Biochemist: The target is an immunity protein 30 domain-containing protein from Myroides.

Target sequence: MKTTEDLALQLFTTRLMTSEEEVEQFEEALALLYQQEKIEHLPLFLSVLDDRTEQEEVMYGVLHAIESYASTLGFSKYIELILAAMDSFQEQAEEWKELIFLRMINSEACFDDLLRLVSQQHKEELKEELRLIFLRIIQRNEAKFGSSCRLLLSALDHSN

Starting minibinder: PKLTKEEYQELFRKARQLYFDGNNEESYEVLRYIKANISAEDFLEAMYYFFGGPFGDEVLAKV

Modelled complex:
Amino acid sequence: MKTTEDLALQLFTTRLMTSEEEVEQFEEALALLYQQEKIEHLPLFLSVLDDRTEQEEVMYGVLHAIESYASTLGFSKYIELILAAMDSFQEQAEEWKELIFLRMINSEACFDDLLRLVSQQHKEELKEELRLIFLRIIQRNEAKFGSSCRLLLSALDHSN
Amino acid sequence: PKLTKEEYQELFRKARQLYFDGNNEESYEVLRYIKANISAEDFLEAMYYFFGGPFGDEVLAKV
Repeated sequence: MKTTEDLALQLFTTRLMTSEEEVEQFEEALALLYQQEKIEHLPLFLSVLDDRTEQEEVMYGVLHAIESYASTLGFSKYIELILAAMDSFQEQAEEWKELIFLRMINSEACFDDLLRLVSQQHKEELKEELRLIFLRIIQRNEAKFGSSCRLLLSALDHSN
Repeated sequence: PKLTKEEYQELFRKARQLYFDGNNEESYEVLRYIKANISAEDFLEAMYYFFGGPFGDEVLAKV
């Protein structure tokens, strides 16, 4: 029987999915961790996102496991957990990190909760990281995201 | 004519990328095309596979 630690290691070490065996091992560990439905697994799922993966489609399974917490906990708690676990992202996960926030920003149901929780952030390192994320999203599509992201940037500037 | 599984999966990937780029209406037009050319069951299954649950529900309401 594989422990949570064994499954987490299996997931992390196979995340680049350079072979069919690595894909199978990744999918196995993901399914077994996901079915446990534990909130404390959220940072673990964040830590295995990697822009270098050869199997982007399989990695979307991790994204969807992460986002499933919004379905069970509601958007406000989901965003709170993501912001609390920002340090779990690998340096090579910048596009996945951007996508997580972009999907919140692009959601009519989620945006007001995001804006409120961003306005409550006090750690300067986190606020700077969020600024860079929102600026990258503006650069992706200013016509679509500019107004929303500028509200978020303003909220960061006025938070204590 | 009906789309094959390979064809509609590729179109779903295109629609997902359009959505990620913020080109929402273009994404919805691709999704509407797929919806008209495969079964409702296959469309819903693929919708949740490619877009996920909570945000996918919001997109589904648009198409």

All structures and binding effects here are computed, not measured.

What does Phe50Tyr + Pro54Asn do to the binder?

Structural biologist: Phe50, in helix 3, rests against target Glu57, and Pro54, in helix 4, against target Glu67, Ala70 and Phe75. The pair is predicted to diminish binding greatly. Tyr50 keeps its contact, while Asn54 hydrogen-bonds to target Ser71 but leaves Glu67 and Phe75, perhaps a poor trade for proline's nonpolar packing.

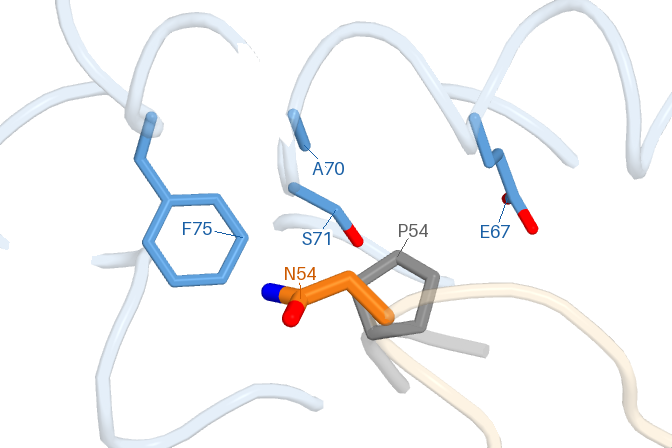
Pro54Asn beside target Glu67, Ala70, Ser71 and Phe75, with the old side chain gray, the new orange and target residues blue. These views use one predicted model apiece and draw its polar contacts as dashes; the text counts only contacts that most of the models share.

Biochemist: And Asn23His + Glu58Tyr?

Structural biologist: Loop residue Asn23 hydrogen-bonds to target Asn141, and Glu58, in helix 4, to target Ser107 and the Glu108 backbone. Predicted binding diminishes sharply. Those bonds disappear, as does binder Lys62's salt bridge to Glu108, and new contacts elsewhere apparently cannot compensate.

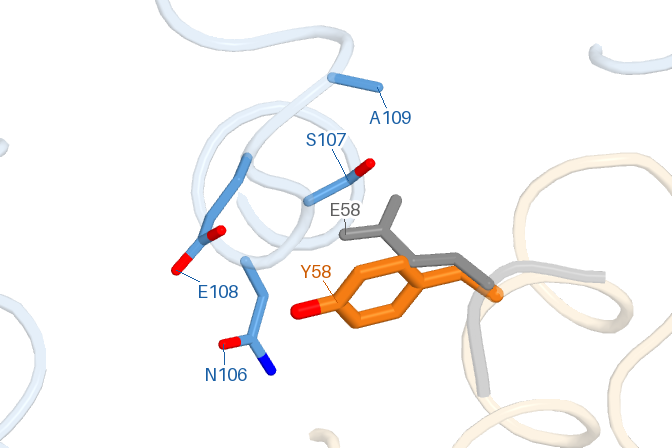
Glu58Tyr near target Ser107 and Glu108.

Biochemist: What about Phe55Gln + Glu58Tyr?

Structural biologist: Besides changing Glu58, this replaces a helix 4 ring nestled among target Glu67, Phe75, Arg103, Met104, Ser107 and Cys110. It is predicted to diminish binding severely. No reliable pose emerges; glutamine may be too polar for that partly greasy site.

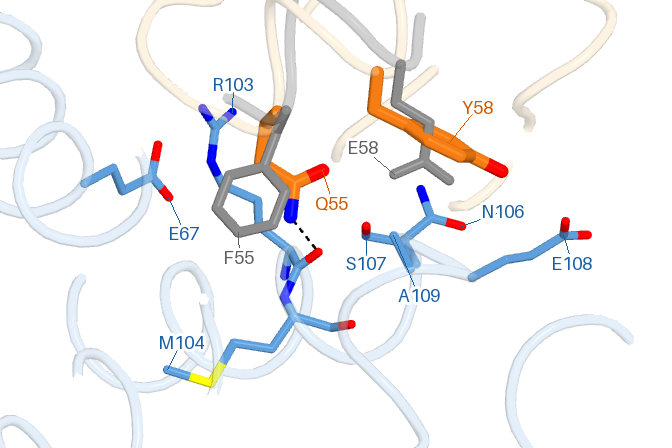
Phe55Gln + Glu58Tyr with target Glu67, Arg103, Met104 and Ser107.

Biochemist: Asn24Arg + Glu58Tyr?

Structural biologist: Asn24, in helix 2, hydrogen-bonds to target Asn106, next to Glu58's partner Ser107. Modelled binding diminishes greatly. The placement is uncertain, and although Glu58Tyr recurs in these losses, it never appears alone.

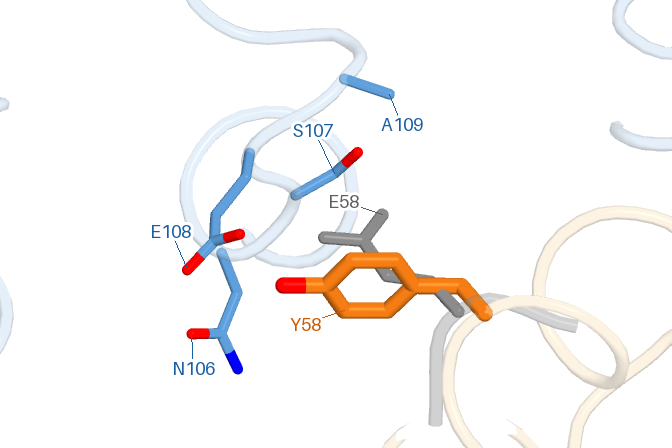
Glu58Tyr, overlaid on the earlier design's pose, near target Ser107 and Glu108.

Biochemist: How does Asn24Phe + Tyr49Lys fare?

Structural biologist: Asn24 bonds to target Asn106; Tyr49, in helix 3, leans on target Glu57 and makes a backbone hydrogen bond with His64. The design is predicted to diminish binding substantially. Without a dependable pose, contacts cannot explain why.

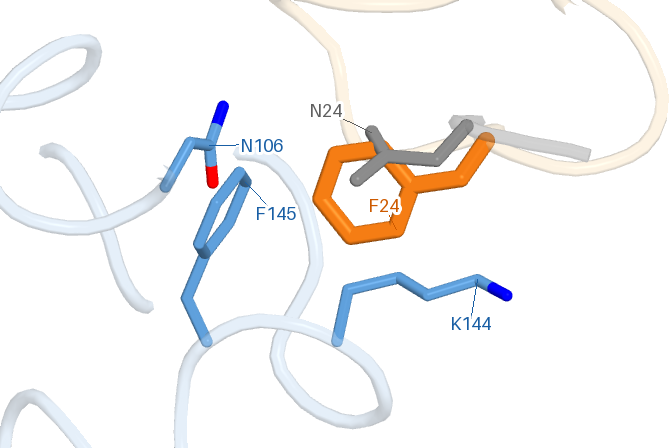
Asn24Phe near target Asn106, Lys144 and Phe145.

Biochemist: And Arg16Ala + Tyr19Asp in helix 1?

Structural biologist: Arg16 forms a salt bridge with target Glu57 and lies against Tyr60, while Tyr19 contacts target Asn106. Expected binding diminishes steeply. The docking is unresolved, plausibly because alanine cannot pair charges and aspartate lacks the ring's surface.

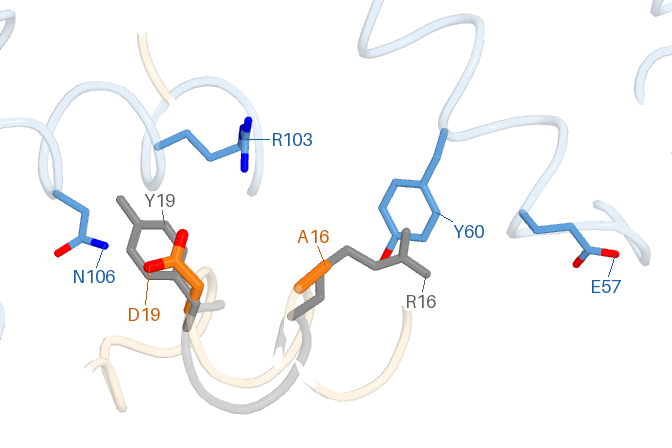
Arg16Ala + Tyr19Asp with target Glu57, Tyr60 and Asn106.

Biochemist: What of Gln17Asp + Asn23Ser?

Structural biologist: Gln17, in helix 1, grazes target Arg140, and Asn23 bonds to target Asn141. These replacements are predicted to diminish binding, clearly but less drastically. Neither new residue holds a steady contact, perhaps for lack of reach, and binder Phe20 shifts from target Leu102 and Arg140 toward Tyr60 and Arg103.

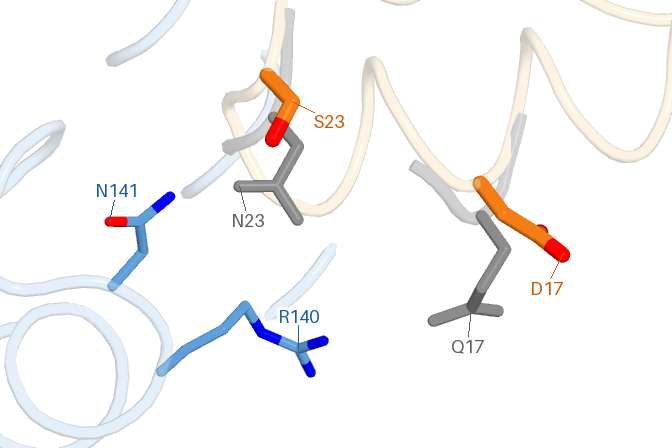
Gln17Asp + Asn23Ser near target Arg140 and Asn141.

Biochemist: Asn24Arg + Tyr49Gln?

Structural biologist: The old residues meet target Asn106 and target Glu57 and His64, respectively. Binding is predicted to diminish greatly. Arg24 still bonds to Asn106, through that residue's backbone, but Gln49 loses steady contact. The missing ring may matter, as may arginine's positive charge near target Lys144.

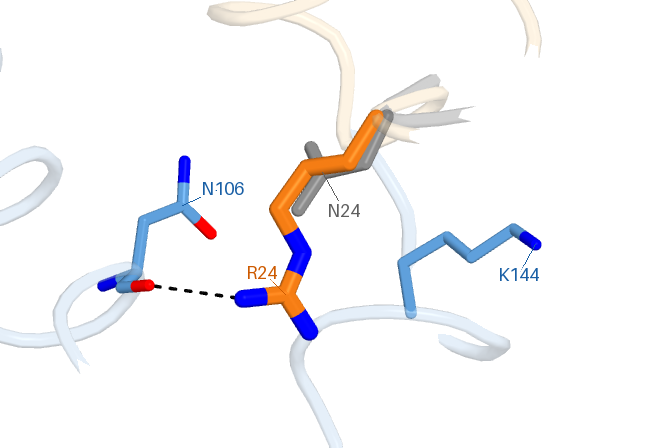
Asn24Arg beside target Asn106 and Lys144.

Biochemist: What happens with Phe50Tyr + Glu58Asp?

Structural biologist: Phe50 contacts target Glu57, and Glu58 bonds to target Ser107 and Glu108. Though conservative, the pair is predicted to diminish binding sharply. Tyr50 only brushes Glu57 and Arg103. Asp58 keeps the Glu108 backbone bond but loses Ser107, suggesting that length matters as well as charge.

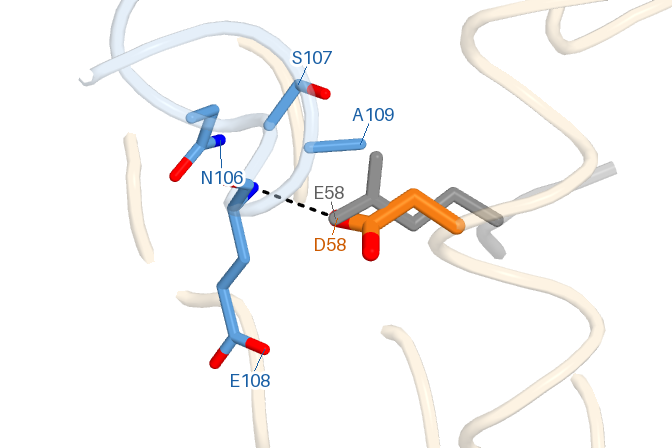
Glu58Asp near target Ser107 and Glu108.

Biochemist: And Phe51Tyr + Gly53Ala?

Structural biologist: Phe51, in helix 3, makes a backbone hydrogen bond with target Arg103; Gly53, in helix 4, has no lasting partner. This design is predicted to boost binding clearly and becomes the current lead. Tyr51 retains the bond and Ala53 skims target Ser71. The contacts explain little, though alanine may steady the helix.

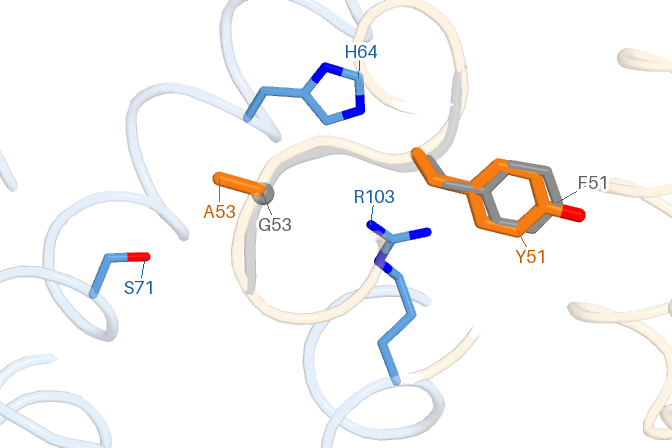
Phe51Tyr + Gly53Ala with target His64, Ser71 and Arg103.

Biochemist: On that lead, what does Arg16Lys + Pro54Lys do?

Structural biologist: Arg16 engages target Glu57 and Tyr60, and Pro54 sits against target Glu67 and Phe75. Computed binding diminishes greatly. No trustworthy pose results. Lysine preserves arginine's charge but not its flat tip, and may be too long and polar at 54.

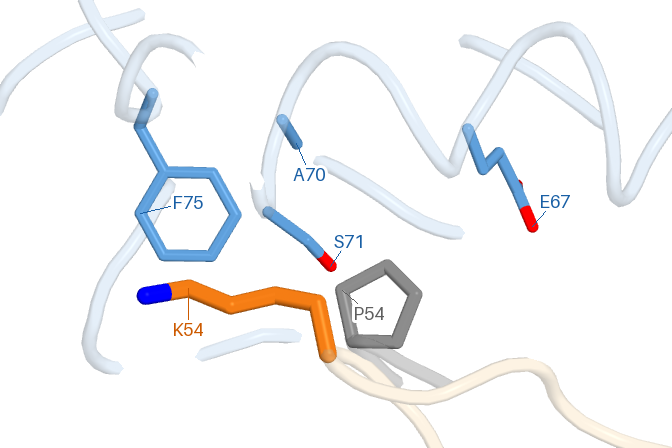
Pro54Lys near target Glu67, Ala70, Ser71 and Phe75.

Biochemist: Asn24Met + Tyr51Phe?

Structural biologist: Asn24 bonds to target Asn106, and Tyr51 to target Arg103. The combination is predicted to diminish binding severely. Phe51 keeps the backbone bond, whereas Met24 lies against Asn106 and Lys144 without hydrogen bonding, probably a poor match for those polar neighbors.

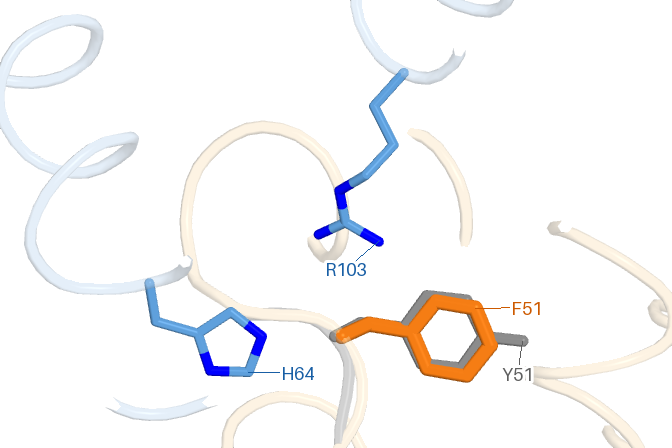
Tyr51Phe near target His64 and Arg103.

Biochemist: How about Arg13Asn + Phe55Pro?

Structural biologist: Arg13, in helix 1, lightly touches target Glu57, while Phe55 is surrounded by target Glu67, Phe75, Arg103, Met104 and Ser107. Predicted binding diminishes heavily. The binder finds no convincing position; proline likely leaves that site underfilled and may distort helix 4.

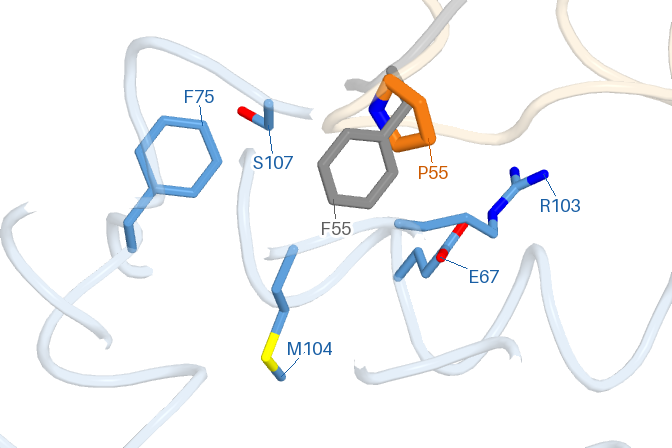
Phe55Pro with target Glu67, Phe75, Arg103, Met104 and Ser107.

Biochemist: And Tyr48Phe + Gly52Lys?

Structural biologist: Tyr48, in helix 3, and Gly52, in the following loop, both graze target His64. Replacing them is predicted to diminish binding greatly. Phe48 still grazes it and Lys52 presses against it, but binder Tyr51 loses its bond to Arg103 and Pro54 leaves Glu67. The turn may need glycine's small size and flexibility.

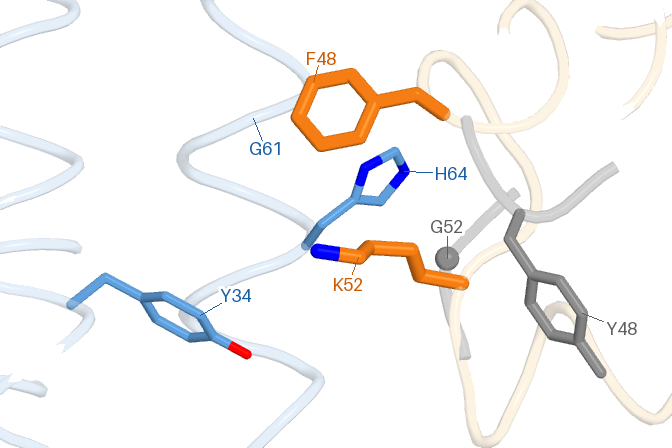
Tyr48Phe + Gly52Lys near target Tyr34, Gly61 and His64.

Biochemist: What does Phe20Glu + Asn24Asp do?

Structural biologist: Phe20, in helix 1, contacts target Leu99, Leu102 and Arg140; Asn24 bonds to target Asn106. The pair is predicted to boost binding greatly and becomes the current lead. Glu20 forms a salt bridge with target Arg103, hydrogen-bonds to Tyr60, makes a backbone bond with Arg140 and still touches Leu99. Asp24 pairs with target Lys144, and binder Glu58 switches its backbone partner from the like-charged Glu108 to Ala109. The new acids probably complement this basic patch, though their contributions cannot be separated.

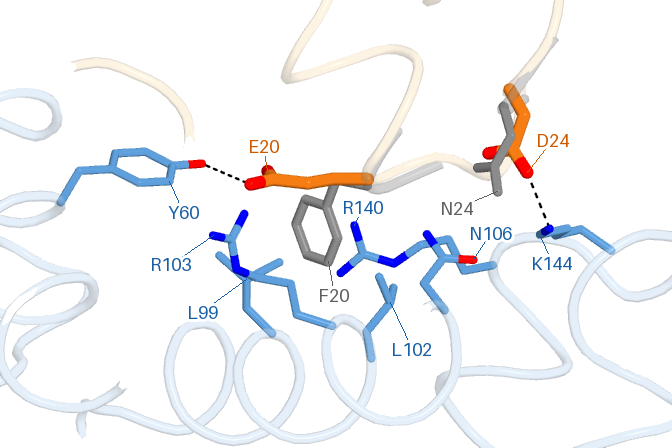
Phe20Glu + Asn24Asp with target Tyr60, Leu99, Arg103, Arg140 and Lys144.

Biochemist: From there, Asn23Lys + Tyr51Phe?

Structural biologist: Asn23 now only skims target Asn141, and Tyr51 bonds to target Arg103. Binding is predicted to stay about level, so the current lead stands. Both contacts persist, and binder Asp24 adds a bond to Asn106. Tyrosine's hydroxyl seems dispensable here, which casts suspicion on Met24 in the earlier loss.

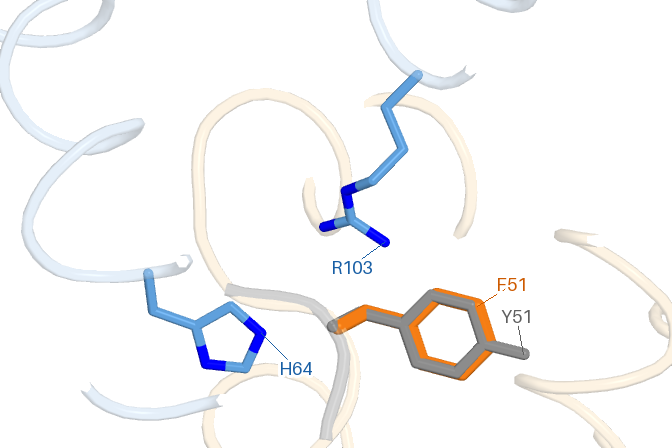
Tyr51Phe beside target His64 and Arg103.

Biochemist: And Gly22Asp + Pro54Lys?

Structural biologist: Loop residue Gly22 brushes target Asn141, Lys144 and Phe145; Pro54 contacts target Glu67, Ala70 and Phe75. This is predicted to diminish binding sharply. The pose is unreliable, again consistent with a preference for proline at 54, although losing glycine could also strain the loop.

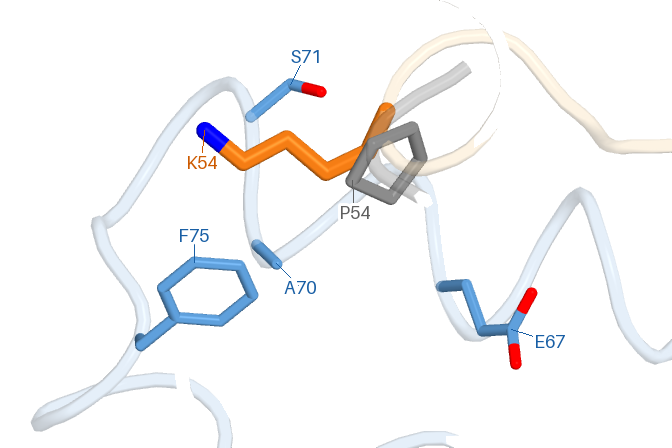
Pro54Lys with target Glu67, Ala70, Ser71 and Phe75.

Biochemist: Which design is best overall?

Structural biologist: The one carrying Phe20Glu + Asn24Asp + Phe51Tyr + Gly53Ala. It is predicted to bind far better than the start, with a confidently modelled interface.

Its sequence: PKLTKEEYQELFRKARQLYEDGNDEESYEVLRYIKANISAEDFLEAMYYFYGAPFGDEVLAKV

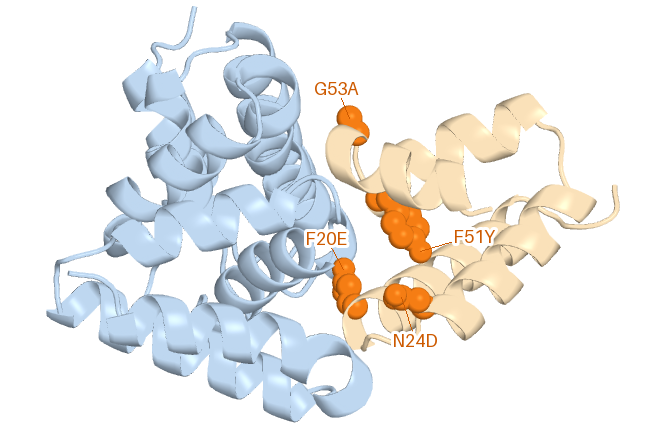
The final complex, with the target pale blue, the binder pale orange and side chains differing from the start as orange spheres.

Biochemist: What does this target want from a binder?

Structural biologist: The predictions favor acids at binder positions 20, 21 and 24, facing target Arg103, Arg140 and Lys144, with opposite charges at Arg16 and Lys62 for target Glu57 and Glu108. They favor Pro54 and Phe55 packed near target Phe75, rings at Tyr19, Tyr49 and Phe50, and a glutamate at 58 long enough to reach target Ser107. Around the turn they favor either phenylalanine or tyrosine at 51, glycine at 52 and alanine at 53.

They argue against bulky or positive residues at 24, polar ones at 54 or 55, proline at 55, and shortened or aromatic side chains at 58. Because the replacements come in pairs, each single-position preference remains an inference.